Shaping a nanobody against a phage head closure protein

A lysine, flanked by a tyrosine and a cysteine on a strand, sits at the center of this site. The target is a phage head closure protein from Eubacteriales, possibly a single domain of it, and the binder is a nanobody. All structures and binding outcomes here come from computation rather than measurement.

Target sequence: MYNERIIVLKEINTIDKDGYRTNKTYEEIYKCWANINNLYGKELYSAYTVDLQNTLNCKVKYCKLLKDTFLNLSDNNRKKYKVKWNNIIYDISIVDFMSFNKKNVVFKLVNNT

Starting binder: QVQLVESGGGLVQAGGSLRLSCAASGSISSIFAMGWYRQAPGKERELVAAITSSGYTHYADSVKGRFTISRDNAKNTVYLQMNSLKPEDTAVYYCNFWDGDEFNPDEPSEKYWGKGTPVTVSS

A model of the two together, with the target as the first chain:
Amino acid sequence: MYNERIIVLKEINTIDKDGYRTNKTYEEIYKCWANINNLYGKELYSAYTVDLQNTLNCKVKYCKLLKDTFLNLSDNNRKKYKVKWNNIIYDISIVDFMSFNKKNVVFKLVNNT
Amino acid sequence: QVQLVESGGGLVQAGGSLRLSCAASGSISSIFAMGWYRQAPGKERELVAAITSSGYTHYADSVKGRFTISRDNAKNTVYLQMNSLKPEDTAVYYCNFWDGDEFNPDEPSEKYWGKGTPVTVSS
């Protein structure tokens, strides 16, 4: 069921007039409905071994914008993108295009706060 | 009731420029994004460009580097600056607004469409 609202964000670093980095700000680049689930079963047990058991599976409908945004990003550039859900901003550990089925994209979300 | 009105289309020679605008006649308090689509005869409507309320822009590959989308949030107006026009850019151009529920450029909002402004680029 796609009944959760998410916003995909891009982090922007602002610099004051003296050249110092200020607080983080975000551009909202995409808004959609998602299916969000906890890990379970074998995947959950595997995640415990690396302390990622609280990872969320965030499944959304595919669109070209998501492919153009996330396909072939470097790790450093991917870290600038976040997902906001329930007023919490999550890091994106993995973007899975589901074997390029053009139906769904899954974000693996991690809360590092 | 909100109406969208496009302007700025016309006939131009290849290599020329046009500036399209689209304004809402009413107030829309929760516009997330504004965009432009085009439809050539016998072809499906396609995304040209979109811009979110935060200023993030998306462009079709065929127009990247030649077209620039911008918006005036106070006037709920979106602009498309089209430079280095080619005959392949000939189409009717439509604006579309997304009012906050969902933004997917592949599935434009059904609520807010303009009537279209024709653009013809001659060789």

Numbering runs sequentially along each chain, without an antibody scheme. Substitutions are always in the binder, and each variant is compared with the current lead, initially the starting binder.

Is F32Y/D101N/F103N/D106F predicted to make the association less stable? Result: Yes, far less stable. In the lead, CDR1's Phe32 rests against target Glu28, Tyr30 and Lys31. In CDR3, Asp101 forms a salt bridge with target Arg5, Phe103 lies against target Tyr30 and Leu65, and Asp106 hydrogen-bonds to the backbone of target Lys64. The variant has no reliable placement, and no single substitution can be blamed.

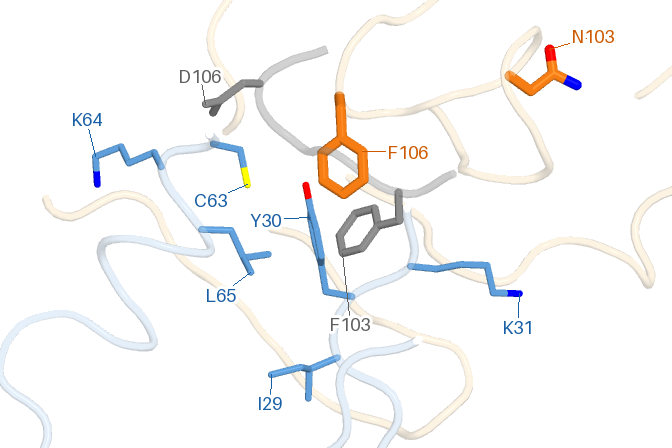
D106F and F103N overlaid on the lead's pose near target Tyr30, Lys31, Lys64 and Leu65, with old side chains gray, new ones orange and target residues blue. In every panel, a dashed line is a polar contact in that particular model; the discussion ignores those that don't recur across predictions.

Is Y56I a good or bad idea for predicted binding? Result: A bad one; modelled binding drops sharply. CDR2's Tyr56 spans target Lys10, Glu27 and Ile29. With isoleucine the pose is uncertain, perhaps because a short, branched side chain cannot cover the same surface as a flat ring.

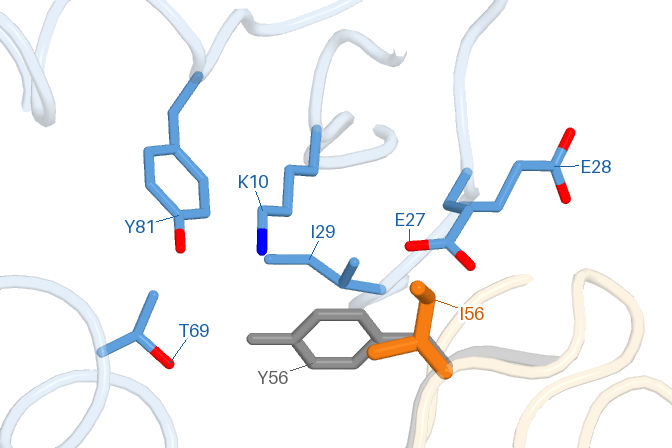
Y56I overlaid on the lead's pose near target Lys10, Glu27 and Ile29.

Does S54A do anything to predicted binding? Result: Yes, it weakens it. Ser54, in CDR2, touches target Glu27 and hydrogen-bonds to the backbone of target Glu28. Alanine removes only the hydroxyl, so that bond probably matters, although the variant's own pose is unresolved.

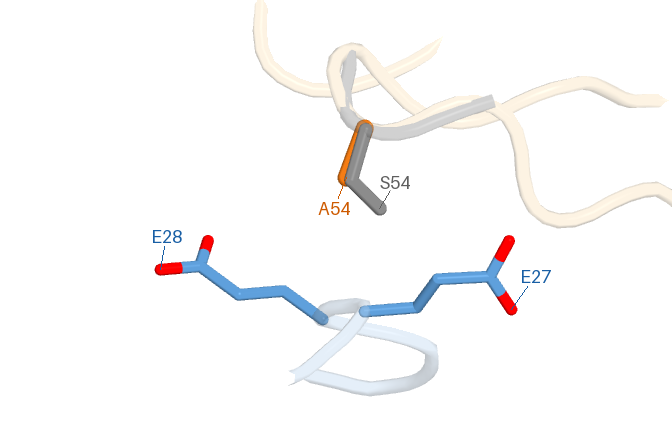
S54A beside target Glu27 and Glu28.

Is D101Q/P105G expected to give the target a stronger partner? Result: No, a weaker one. Glutamine removes the charge that pairs with target Arg5, while glycine removes the CDR3 proline ring resting on target Leu65 and may loosen the loop. Either could contribute, and no dependable pose emerges to separate them.

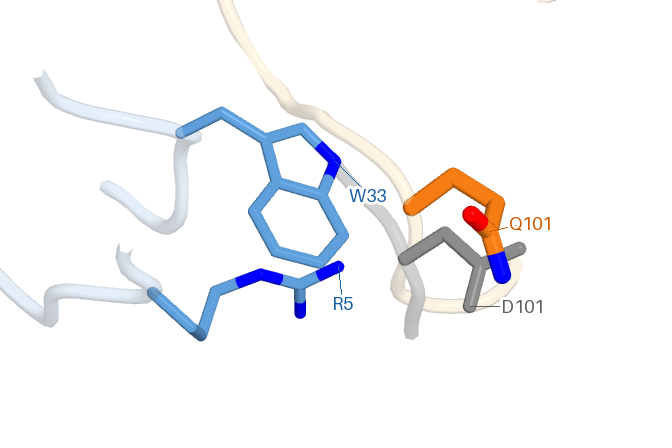
D101Q near target Arg5 and Trp33.

Does H58Y/G100D/D101Y/F103Y make the modelled association less stable? Result: No, it becomes more stable, and this variant is now the current lead. In CDR2, Tyr58 keeps histidine's contact with target Leu65 and adds a hydrogen bond to target Asp68. In CDR3, Asp100 gains a salt bridge to target Lys31 that glycine could not make. Tyr101 lies against target Arg5, giving up the old salt bridge, which is evidently dispensable in this combination. Tyr103 retains phenylalanine's packing and its backbone-to-backbone hydrogen bond with target Lys31. The credit belongs to the set.

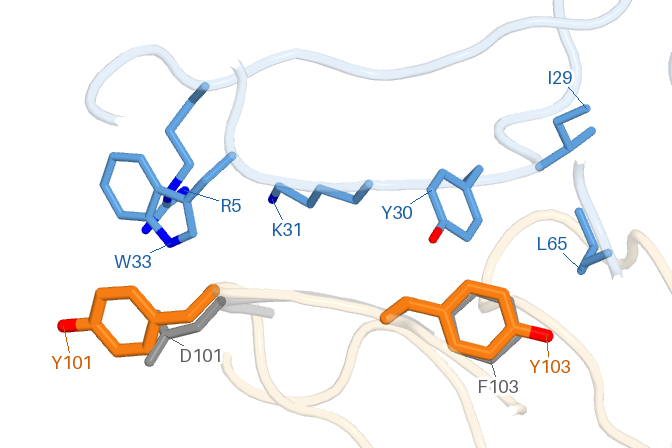
F103Y and D101Y among target Arg5, Tyr30, Lys31, Trp33 and Leu65.

E102V: good or bad for predicted binding? Result: Good; computed affinity rises, and Val102 is carried forward. Glutamate at this CDR3 position touches target Cys32, whereas valine touches both Cys32 and Trp33. A compact, nonpolar side chain plausibly suits these hydrophobic neighbors better than a charged one. Nearby, binder Tyr103 trades target Leu65 for Ile29, and binder Asn104 reaches target Tyr30.

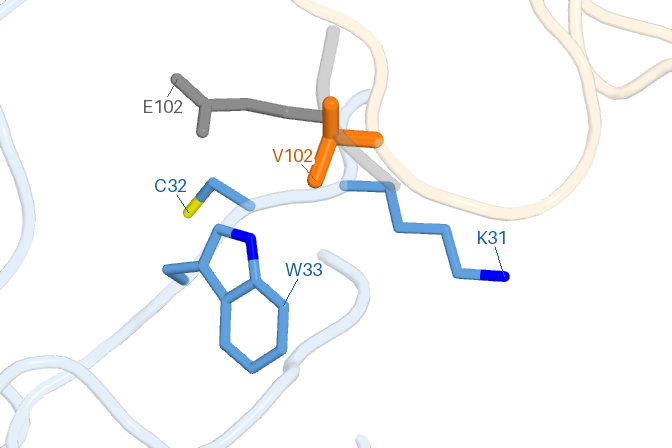
E102V beside target Lys31, Cys32 and Trp33.

Does S53R/G55F affect predicted binding at all? Result: Yes, it strengthens it, and both CDR2 substitutions join the current lead. Ser53 only grazes target Glu28, but Arg53 forms a salt bridge with it, despite approaching the like charge of target Lys31. Phe55, like the glycine before it, hardly meets target Glu27. The salt bridge is the likelier explanation, though neither substitution is tested alone.

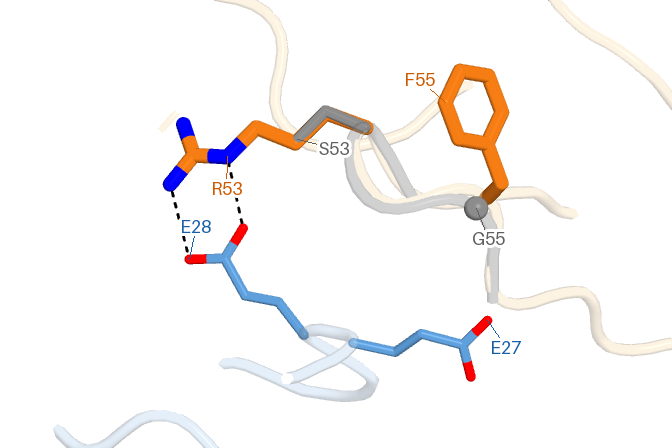
S53R and G55F near target Glu27 and Glu28.

Is D100Y predicted to give the target a stronger partner? Result: No, a much weaker one. Binder Asp100 holds target Lys31 through a salt bridge and a backbone hydrogen bond. Tyrosine removes the charge and adds bulk, either of which may explain why the variant finds no convincing pose.

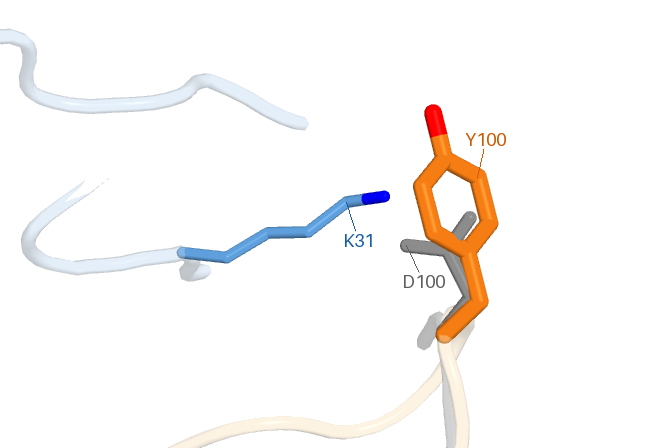
D100Y overlaid on the lead's pose beside target Lys31.

Is S54D expected to destabilize the association? Result: Yes, greatly. Aspartate replaces the hydroxyl that bonds to the backbone of target Glu28 with a negative charge near both Glu27 and Glu28. Repulsion is a reasonable inference, but the pose is too uncertain to show it.

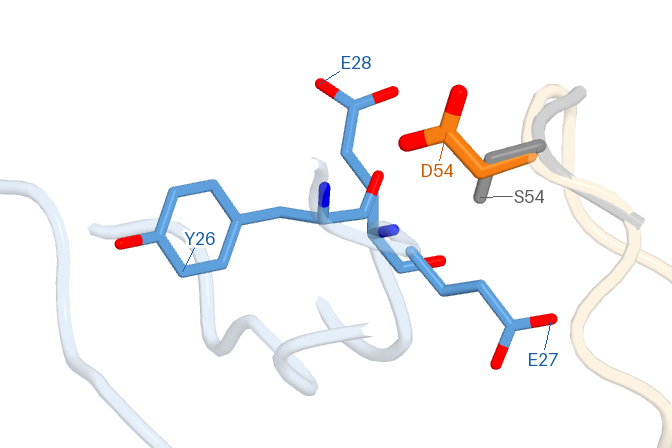
S54D overlaid on the lead's pose near target Tyr26, Glu27 and Glu28.

Is Y56Q a good or bad move for modelled binding? Result: Bad; predicted affinity falls steeply. Binder Tyr56 now rests on target Glu27 and Ile29, and glutamine yields no trustworthy pose. Since both a polar and an aliphatic replacement fare poorly, the broad ring seems important.

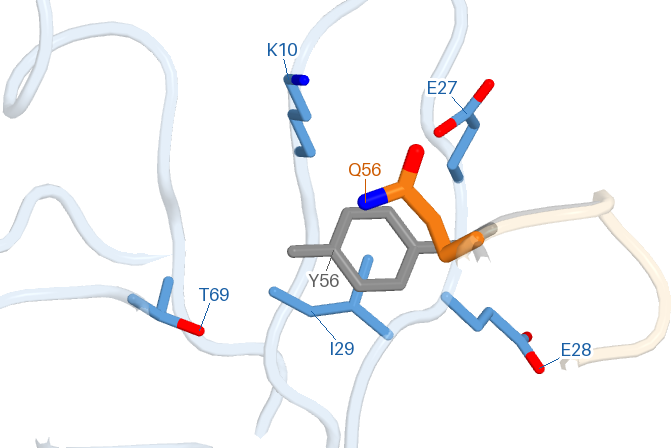
Y56Q near target Lys10, Glu27 and Ile29.

Does P105A make any difference to predicted binding? Result: Yes, it weakens it greatly. Binder Pro105 sits against target Leu65, and with alanine the binder cannot be placed confidently. Proline may supply both nonpolar contact and a backbone constraint that shapes CDR3, which would also fit the earlier glycine variant.

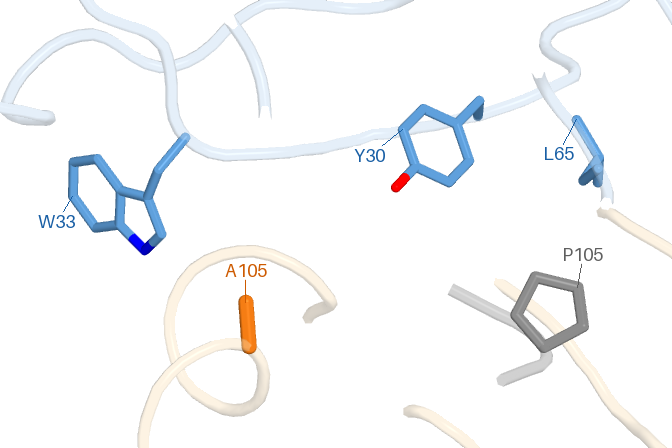
P105A overlaid on the lead's pose near target Tyr30, Trp33 and Leu65.

Does V102Q give the target a stronger partner in the model? Result: No, a weaker one. Binder Val102 nestles against target Cys32, while glutamine only brushes target Lys31, Cys32 and Trp33. Relief of a like-charge approach between framework Asp61 and target Asp68 does not compensate. Valine outperforms both glutamate and glutamine, suggesting a preference for compact, nonpolar packing.

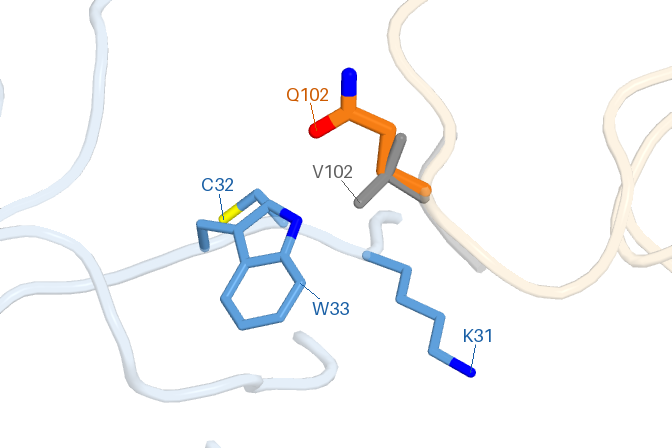
V102Q beside target Lys31, Cys32 and Trp33.

Is S54K/Y56F/Y58H/Y103R predicted to make the association less stable? Result: Yes, by a wide margin. The variant removes the serine that bonds to target Glu28, the hydroxyl of binder Tyr56, the tyrosine that bonds to target Asp68 and the ring lying on target Ile29. With no reliable pose, the loss cannot be divided among them.

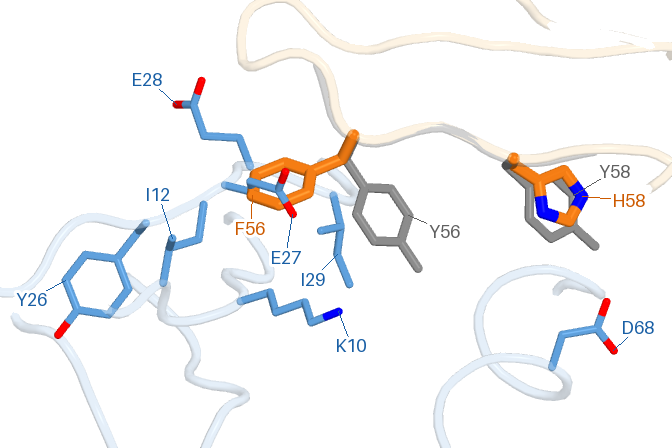
Y56F and Y58H overlaid on the lead's pose near target Glu27, Ile29 and Asp68.

D100Q: a good or bad idea for computed binding? Result: Bad; predicted binding drops heavily, and the pose is uncertain. Glutamine can hydrogen-bond but cannot replace the salt bridge to target Lys31. Together with the tyrosine variant, this suggests that the current lead relies on aspartate's charge or small size, although the starting binder manages with glycine.

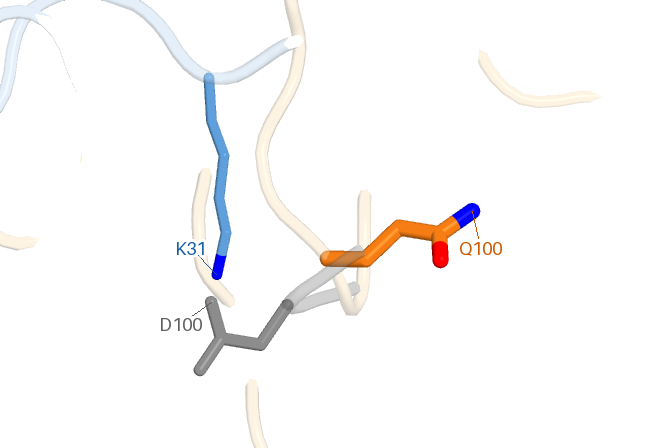
D100Q overlaid on the lead's pose beside target Lys31.

Does F55Y do anything to predicted binding? Result: Not really; it is about neutral, and the current lead keeps Phe55. Either ring scarcely reaches target Glu27, so the added hydroxyl appears to have little to work with. Binder Asp106 loses its packing against target Cys63 without evident cost.

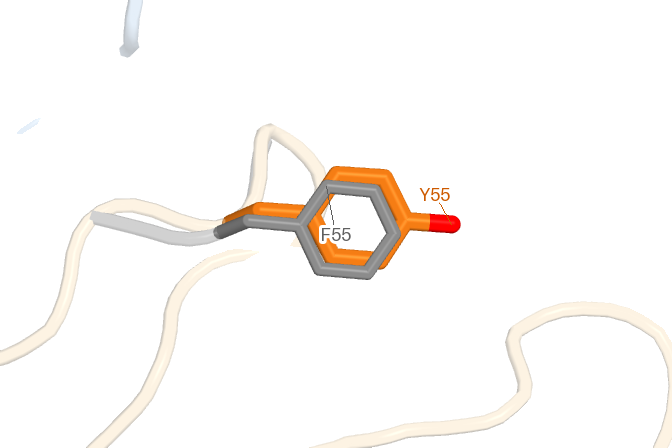
F55Y, with no target residue close enough to be drawn.

Is S54R/Y101F/Y103F/D106R expected to give the target a stronger partner? Result: No, a far weaker one, with no settled pose. Arginines replace binder Ser54 and Asp106, which hydrogen-bond to the target backbone at Glu28 and Lys64. The phenylalanines keep the rings that meet target Arg5, Trp33 and Ile29, but lack hydroxyls. The bulky arginines are plausible culprits, though neither is isolated.

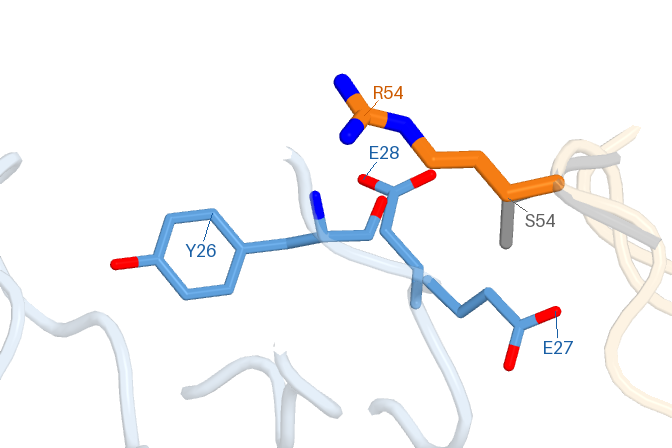
S54R overlaid on the lead's pose near target Tyr26, Glu27 and Glu28.

Does F32L/R53G/V102R/N104D make the computed association less stable? Result: Yes, much less stable. The binder gives up the ring against target Glu28 and Lys31 and the salt bridge to Glu28. It also puts charges where Val102 meets target Cys32 and Asn104 meets target Tyr30 and Cys63. The pose is unreliable, and any of these could contribute.

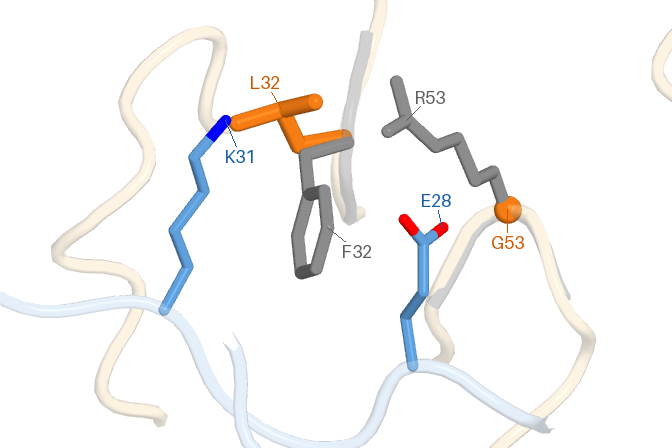
F32L and R53G overlaid on the lead's pose near target Glu28 and Lys31.

Is Y101N/Y103N good or bad for predicted binding? Result: Bad; modelled affinity falls sharply. Binder Tyr101 covers target Arg5 and Trp33, and binder Tyr103 rests on target Ile29. Asparagines could in principle keep the backbone hydrogen bonds, so lost aromatic surface is the likelier cause, though no credible pose confirms it.

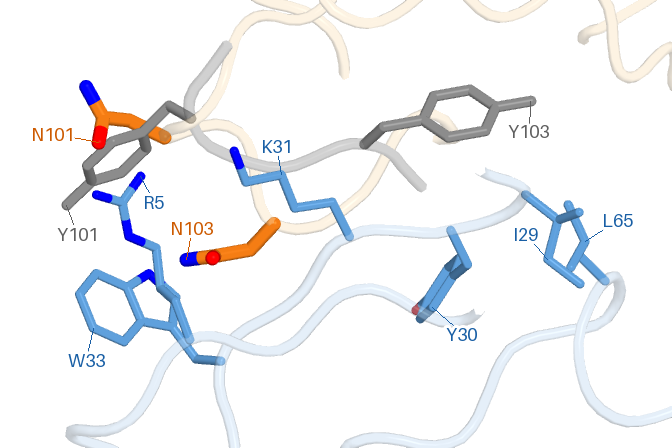
Y103N and Y101N overlaid on the lead's pose near target Arg5, Ile29, Lys31 and Trp33.

Does F32Y/F55L/Y101Q/Y103F change predicted binding? Result: Yes, it weakens it greatly, leaving the pose in doubt. Binder position 55 has little contact, and the starting binder already has Phe103. Suspicion therefore falls on losing the ring against target Arg5 and Trp33, or adding a hydroxyl near target Glu28 and Lys31, but neither is tested alone.

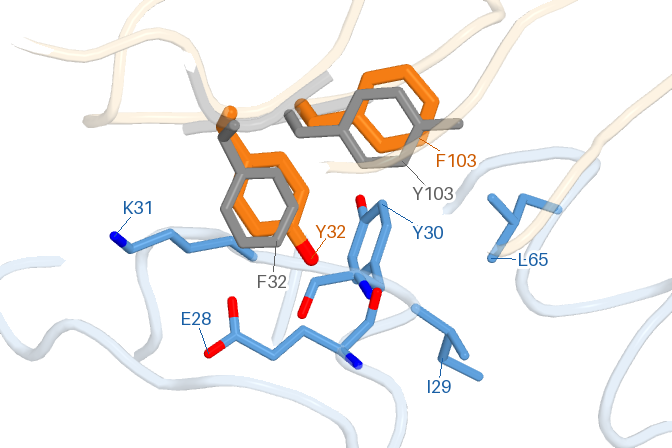
F32Y and Y103F near target Glu28, Ile29, Tyr30 and Lys31.

The best design overall carries S53R/G55F/H58Y/G100D/D101Y/E102V/F103Y. It is predicted to bind far better than the starting binder, although its modelled interface is only moderately confident.

Final binder: QVQLVESGGGLVQAGGSLRLSCAASGSISSIFAMGWYRQAPGKERELVAAITRSFYTYYADSVKGRFTISRDNAKNTVYLQMNSLKPEDTAVYYCNFWDDYVYNPDEPSEKYWGKGTPVTVSS

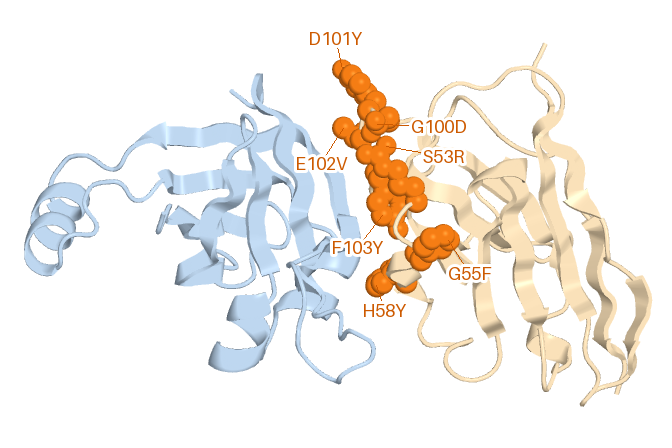
The whole final complex, with the target pale blue, the binder pale orange and side chains that differ from the start as orange spheres.

The predictions favor a binder that follows the target strand from Glu27 to Trp33 while reaching Arg5 and the patch from Cys63 to Asp68. On the binder, the clearest preferences are a small hydroxyl at Ser54 for the backbone of target Glu28, an aromatic ring at Tyr56 over target Glu27 and Ile29, a negative charge at Asp100 for target Lys31, compact nonpolar Val102 against target Cys32, and Pro105 against target Leu65.

With support only from combined substitutions, the predictions also favor binder Arg53 opposite target Glu28, Tyr58 bonding to target Asp68, and rings at binder positions 32, 101 and 103. Binder position 55 accepts phenylalanine or tyrosine. The changes to avoid, by these predictions, are charge or loss of the hydroxyl at binder position 54, nonaromatic residues at 56, larger neutral residues at 100, long polar residues at 102, and loss of the proline at 105.